# Editing a minibinder against a Cyclobacterium DUF2513 protein

The target is a DUF2513 domain-containing protein from Cyclobacterium.

Target sequence: MKRDLELIKKILLRMEEDTDPFKPKNTVFVENVEKHEFYYHLKLLWQGELIEAKVLNNNSGEYYYPTALTWEGHEFLGALKNDTAWAKLKKNVISKGTDVPFSVLKELLFSWIKVELM

Starting minibinder: MSSDEVVSLFLSNSRSYVESLMSKGMDLAEIFEKAVKDMKELYPEIDEVDIIMVQTSLLFEYAEIKKERAQ

Computed backbone of the complex, before any changes:
């Protein structure tokens, strides 16, 4: 399963919208994504400590419901909204593929934000 | 049954559950309402997160069936 940073951004944006305590909770759903791809990316975000989630495993699969953004999750989402840092991440890391650990992707994005703010 | 067992039952049977209800003419909103009623019959104190977790799986199955029928 290949990592999709656009999907990660969409998921985190939907979770940010769902954090208002005065609104009914909604299904965190992204259109035009396969079920297994969706749950794989929730697993990545949960393992990367960007989200809290309810996790359920059974004989038919591994299921996740994202319940909250963590502090680092909020910061990561803020960094993803920076168009220059985002473009650099996509150009230099995504095109070179899937062997970069997720923790390294986080550090690269944050380092490019620091450069942008200088 | 525990709440996790109810959720697991619906997750494991999401496709057939949705197929059956669509064959009776139900739309997604009606399927969601039916699922909440059925889950509460098995575990009346089921919480919102569990309900939404099941409804997410039902939504995926509904969308897949719709796509298959459009071909």
């Amino acid at each position: 399963m290949k990592r999709d940073l656009e999907l990660i951004k969409k998921i985190l944006l939907r979770m940010e919208e769902d954090t208002d305590p005065f609104k009914p909770k909604n299904t965190v759903f992204v259109e035009n994504v396969e079920k297994h791809e969706f749950y794989y990316h929730l697993k990545l975000l949960w393992q990367g400590e960007l989200i809290e989630a309810k996790v359920l495993n059974n004989n038919s699969g591994e299921y996740y419901y994202p319940t909250a953004l963590t502090w680092e999750g909020h910061e990561f989402l803020g960094a993803l909204k920076n168009d220059t840092a985002w473009a650099k991440l996509k150009k230099n890391v995504i095109s070179k593929g899937t062997d970069v650990p997720f923790s390294v992707l986080k550090e690269l994005l944050f380092s490019w934000i620091k450069v942008e703010l200088m | 049954m525990s709440s996790d067992e109810v959720v697991s039952l619906f997750l494991s049977n999401s496709r057939s559950y949705v197929e059956s209800l669509m064959s009776k003419g139900m739309d997604l909103a009606e399927i969601f309402e039916k699922a909440v009623k059925d889950m509460k019959e098995l575990y009346p104190e089921i919480d919102e997160v569990d309900i939404i977790m099941v409804q997410t799986s039902l939504l995926f199955e509904y969308a897949e069936i719709k796509k298959e029928r459009a071909q």

Nothing here is measured in a lab: both the structures and the verdict on each edit are computed predictions.

## Design 1

We begin with E48->R + F60->H + E61->M in the binder's third helix. E48 rests against target K25, F60 lies on target F29, K35 and F38, and E61 forms a salt bridge with K35.

The design ranks far lower than the start, with no reliable placement on the target. A more polar ring on a greasy patch and a lost charge pair are both plausible causes.

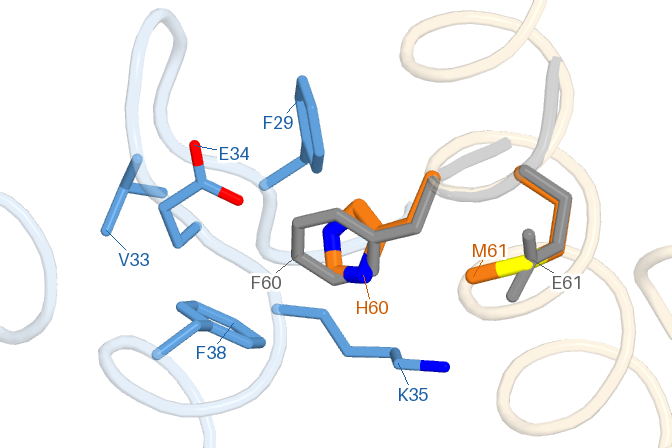
F60->H and E61->M, overlaid on the earlier pose near target F29, K35 and F38, with old side chains gray, new ones orange and target residues blue. Here and below, any dashes link polar atoms that lie close in one sampled model; the text follows the consensus of the predictions, so the two can differ.

## Design 2

Next comes E48->N + V49->P + F60->Q + E64->K. Binder V49 contacts target K54, Y65 and T67, while E64 sits near the like-charged target E34.

This is a much poorer predicted binder, and its docking is uncertain. Any relief of repulsion at 64 may be outweighed by losing the ring at 60 or putting proline into a helix.

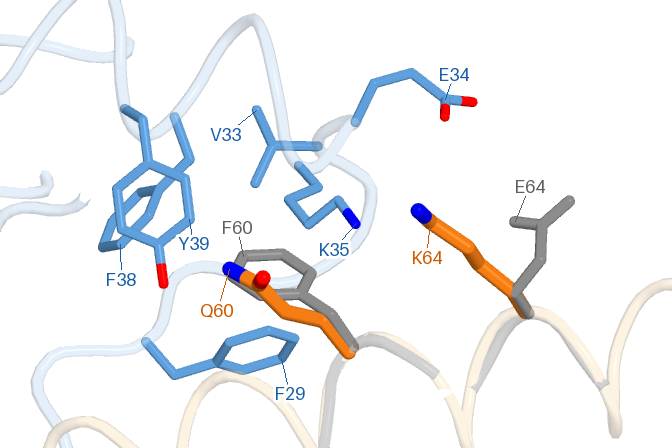
F60->Q and E64->K, overlaid on the earlier pose near target F29, E34 and F38.

## Design 3

D4->N + M53->L + F60->S reaches into the first helix, where D4 pairs with target K54 and touches target L56. Binder M53 nestles among target K54, Y63, Y64 and Y65.

It underperforms badly in silico and finds no convincing pose. Asparagine lacks the charge, leucine the reach and serine the bulk of the residues they replace, so any could be responsible.

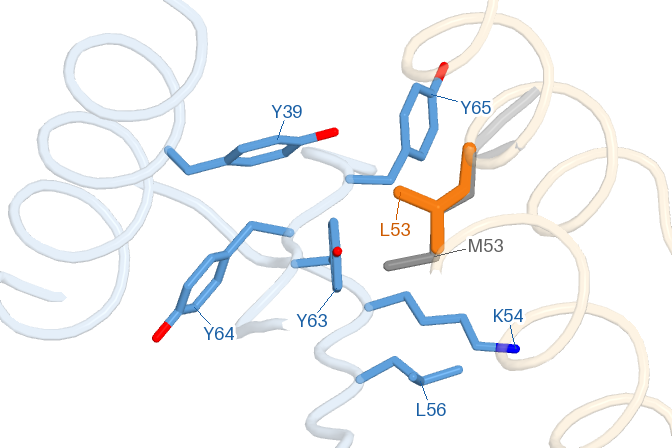
M53->L, overlaid on the earlier pose among target K54, Y63, Y64 and Y65.

## Design 4

In S12->G + E48->L + V49->A + E64->Q, the newly edited position is binder S12, which hydrogen-bonds to target N58 and S60.

The design ranks far lower, with no trustworthy interface. F60 is intact, so other positions evidently matter too; the missing hydroxyl at 12 and smaller side chain at 49 are candidates.

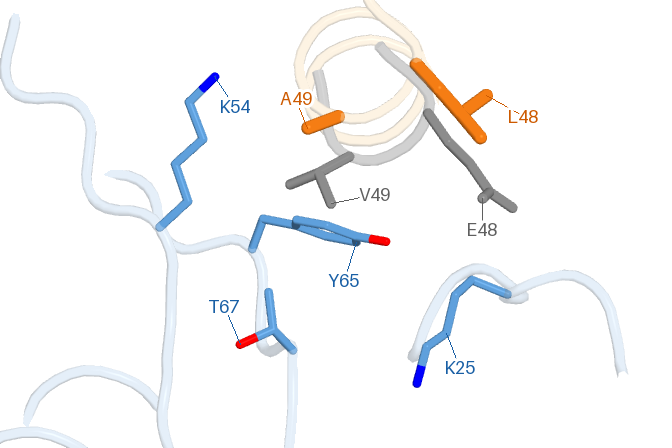
V49->A and E48->L beside target K25, K54, Y65 and T67.

## Design 5

F60->L alone replaces the binder's ring on target F29, K35 and F38 with a smaller hydrophobic group.

Predicted binding falls sharply, and the pose becomes uncertain. In this background the interface seems to depend on the ring's broad surface.

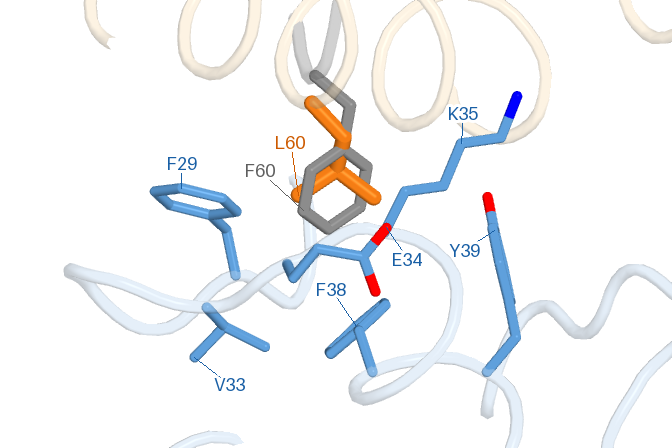
F60->L near target F29, K35 and F38.

## Design 6

I52->G removes a third-helix side chain that leans on target K25, T27 and Y65.

It outperforms the start in silico and becomes the running best. Glycine only grazes T27 and Y65, but binder Q55 gains a hydrogen bond to T27 and M53 reaches target L56. Binder T56 loosens from T27, and E64 no longer sits close to target E34. Isoleucine probably kept the helix from settling against the target.

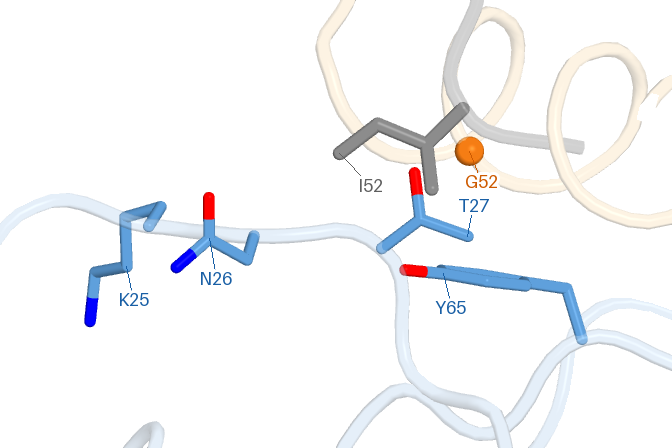
I52->G beside target K25, T27 and Y65.

## Design 7

On that background comes Q55->A + A63->Q + E64->D. Binder Q55 hydrogen-bonds to target T27, while A63 and E64 have no steady partners.

The result is a better predicted binder, and all three edits carry forward. Q63 now lies against target F29, and binder S8 gains a backbone hydrogen bond with target N58. These gains may offset A55 only brushing T27 and D64 approaching the acidic target E34, though no edit is isolated.

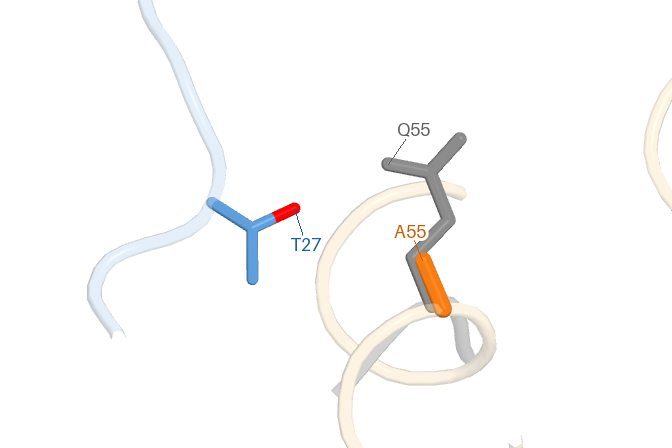
Q55->A next to target T27.

## Design 8

Now consider L11->A + E48->Y + S57->T + F60->L. Binder L11 covers target L56 and Y63, and F60 meets F29, V33, K35 and F38. E48 skims target K25, as S57 does Y39 and Y63.

This ranks far below the running best, without a dependable pose. Shrinking both 11 and 60 likely sacrifices too much hydrophobic contact.

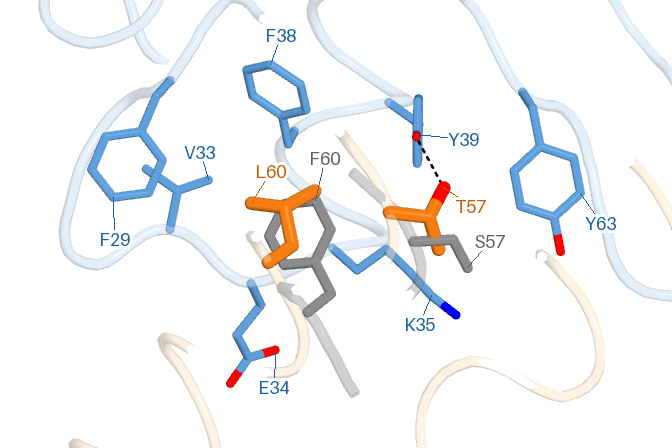
F60->L and S57->T near target F29, F38, Y39 and Y63.

## Design 9

L11->M + D50->I + L59->S + F60->I revisits those two positions. It also changes binder D50, salt-bridged to target K54, and L59, which rests on target F29.

It underperforms heavily in silico, leaving the binding mode unresolved. Losing the charge pair and thinning the cover over F29 could both contribute.

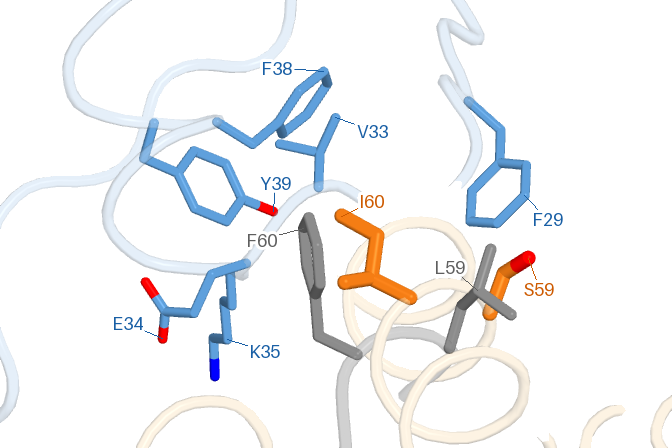
F60->I and L59->S around target F29 and F38.

## Design 10

The edits are F32->H + T56->M + S57->H + F60->L. Binder F32, in the second helix, has no steady target contact. T56 only skims target T27, V28, F38, Y39 and Y65, S57 skims Y39 and Y63, and F60 still covers the F29 and F38 patch.

The design ranks higher and is the new running best. M56 reaches target V28, F38, Y39, L42 and Y65, and both it and G52 make backbone hydrogen bonds with T27. H57 lies against target K35, Y39 and Y63, hydrogen-bonding to Y39. L60 keeps F29, K35 and F38, while H32 only brushes N26 and T27.

Leucine at 60 was very costly on its own, so the fuller packing at 56 and 57 plausibly compensates, though the credit belongs to the set.

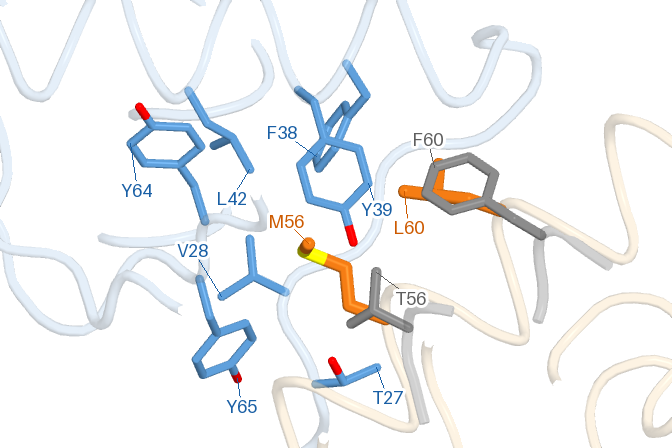
T56->M and F60->L by target V28, F38, Y39, L42 and Y65.

## Design 11

V49->Q + H57->V + E61->Q alters the binder's contacts with target K54 and T67, the histidine's hold on Y39, and the salt bridge to K35.

It is a far poorer predicted binder, with no credible docking. Valine cannot supply histidine's hydrogen bond and glutamine is uncharged, which may loosen the grip around K35 and Y39.

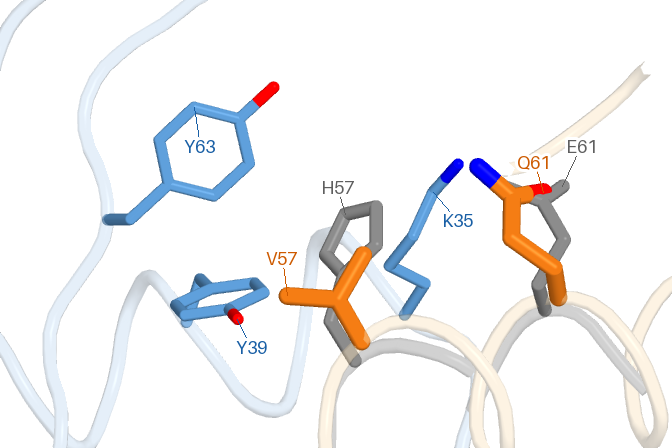
H57->V and E61->Q near target K35, Y39 and Y63.

## Design 12

Next is G52->I + A55->S + L59->Q + Q63->A. Binder G52 and A55 sit against target T27, and L59 against F29. Q63 touches target F29 and E31 and hydrogen-bonds to the backbone of N32 and V33.

This ranks lower. I52 contacts target K25 and Y65 again, while M56 loses target L42 and its backbone bond with T27, consistent with isoleucine propping the helix away. Q59 still meets F29, but S55 and A63 make only glancing contact, so the loss may be shared.

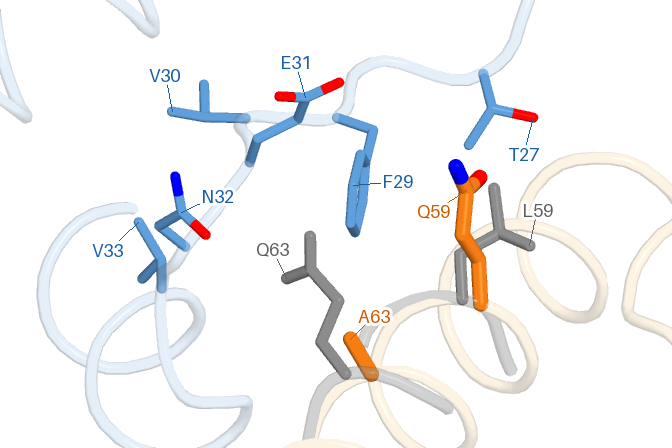
Q63->A and L59->Q along the target loop from T27 to V33.

## Design 13

S12->Q + L60->D + Q63->L changes the binder's serine at target N58 and S60, its leucine on F29, K35 and F38, and its glutamine on the loop backbone.

It ranks far lower, and no pose is well supported. Aspartate is likely ill-suited to an aromatic patch, and leucine cannot replace glutamine's side-chain hydrogen bonds.

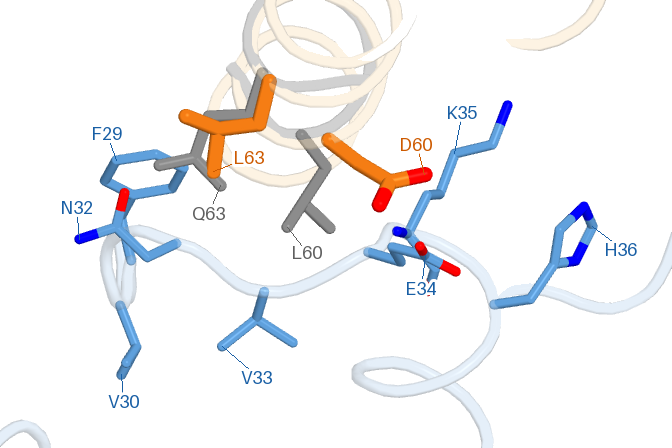
L60->D and Q63->L, overlaid on the earlier pose near target F29, N32, V33 and K35.

## Design 14

S12->N alone changes the binder's hydrogen-bond partner for target N58 and S60.

The design ranks about level, and serine stays. Asparagine bonds to the same residues, suggesting that either small polar side chain serves.

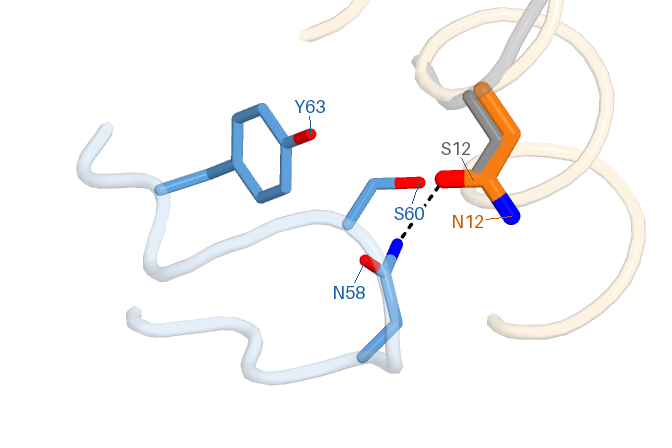
S12->N beside target N58 and S60.

## Design 15

In M56->Y + L59->R + E61->Y + K67->T, binder M56 starts among target V28, F38, Y39, L42 and Y65, with L59 on F29. E61 and K67 form salt bridges with target K35 and E34, respectively.

It underperforms by a wide margin in silico. Y56 contacts only target Y65 and P66, apparently unable to enter methionine's pocket. R59 hardly engages, Y61 trades its salt bridge for a hydrogen bond to K35, and T67 loses E34. Any of these could add to the drop.

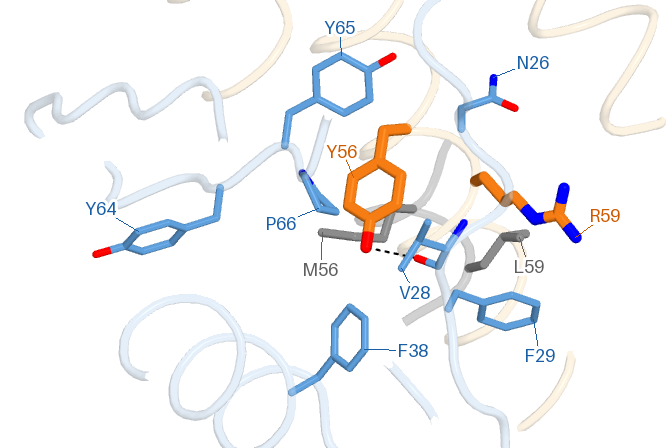
M56->Y and L59->R near target F29, F38, Y65 and P66.

## Design 16

A35->S edits a second-helix binder residue with no steady target contact.

Predicted binding is essentially unchanged, and the edit is not kept. Serine also stays clear of the target. Binder K67 gains some packing against target E34, to no evident benefit.

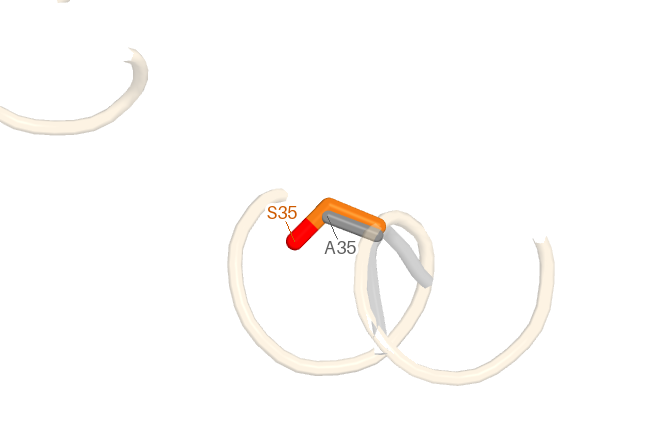
A35->S, with no target residue close enough to draw.

## Design 17

L60->K alone puts a positive charge where the binder meets target F29, K35 and F38.

This is a much poorer predicted binder, with an uncertain pose. Even with M56 and H57 present, the site seems to need a hydrophobic side chain, and target K35 may also repel lysine.

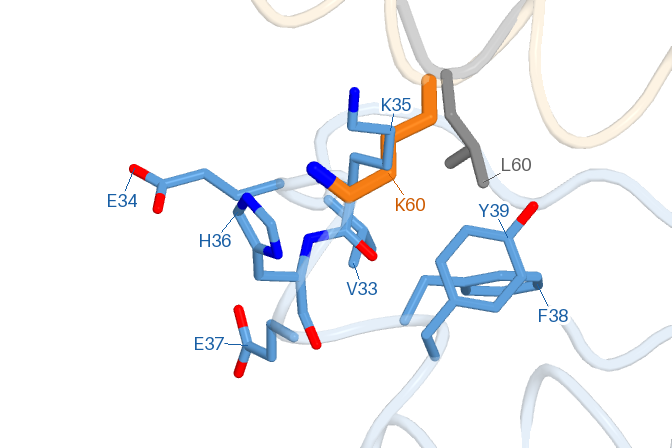
L60->K, overlaid on the earlier pose near target K35 and F38.

## Design 18

S2->T changes the binder's N-terminal loop, which has no lasting contact with the target.

It performs about the same in silico and is not adopted. Threonine finds no partner either, which likely explains the indifference.

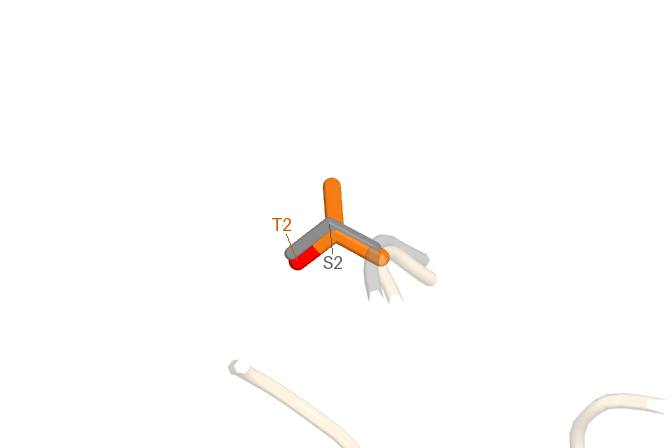
S2->T, with no target residue near enough to show.

## The best design and what the target wants

Design 10 is the overall best, ranking far above the start with a confidently predicted interface. It carries F32->H + I52->G + Q55->A + T56->M + S57->H + F60->L + A63->Q + E64->D.

Final sequence: MSSDEVVSLFLSNSRSYVESLMSKGMDLAEIHEKAVKDMKELYPEIDEVDIGMVAMHLLLEYQDIKKERAQ

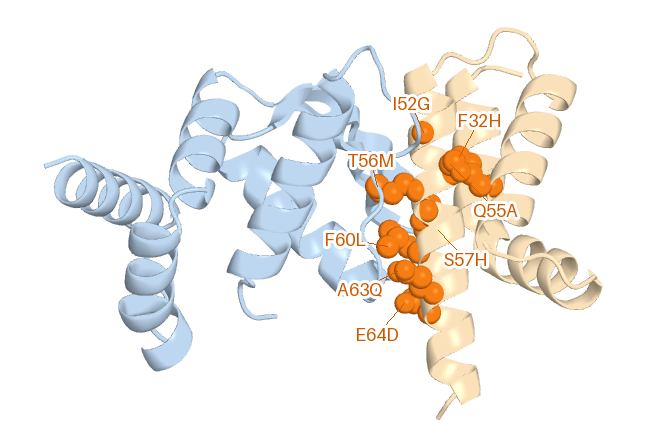
The final complex, target pale blue and binder pale orange, with side chains that differ from the start as orange spheres.

The predictions favor a third helix seated close to target T27, with glycine at binder 52 and alanine at 55. Its hydrophobic center has M53 against target Y63 to Y65, flexible M56 reaching toward F38 and L42, and H57 bonding to Y39. Binder 59 and 60 cover target F29. At 60, phenylalanine serves in the earlier designs, and leucine only in those that also carry M56 and H57.

Around that center, the favored design keeps binder V49 on target K54 and T67, L11 on target L56 and Y63, serine or asparagine at 12, and Q63 on the target's loop backbone. Binder D4 and D50 pair with target K54, E61 with K35, and K67 with E34. Most of these preferences rest on modelled contacts and grouped edits.

The predictions argue against polar or charged residues at binder 60 and isoleucine at 52 and, less certainly, against tyrosine at 56 or breaking the salt bridges.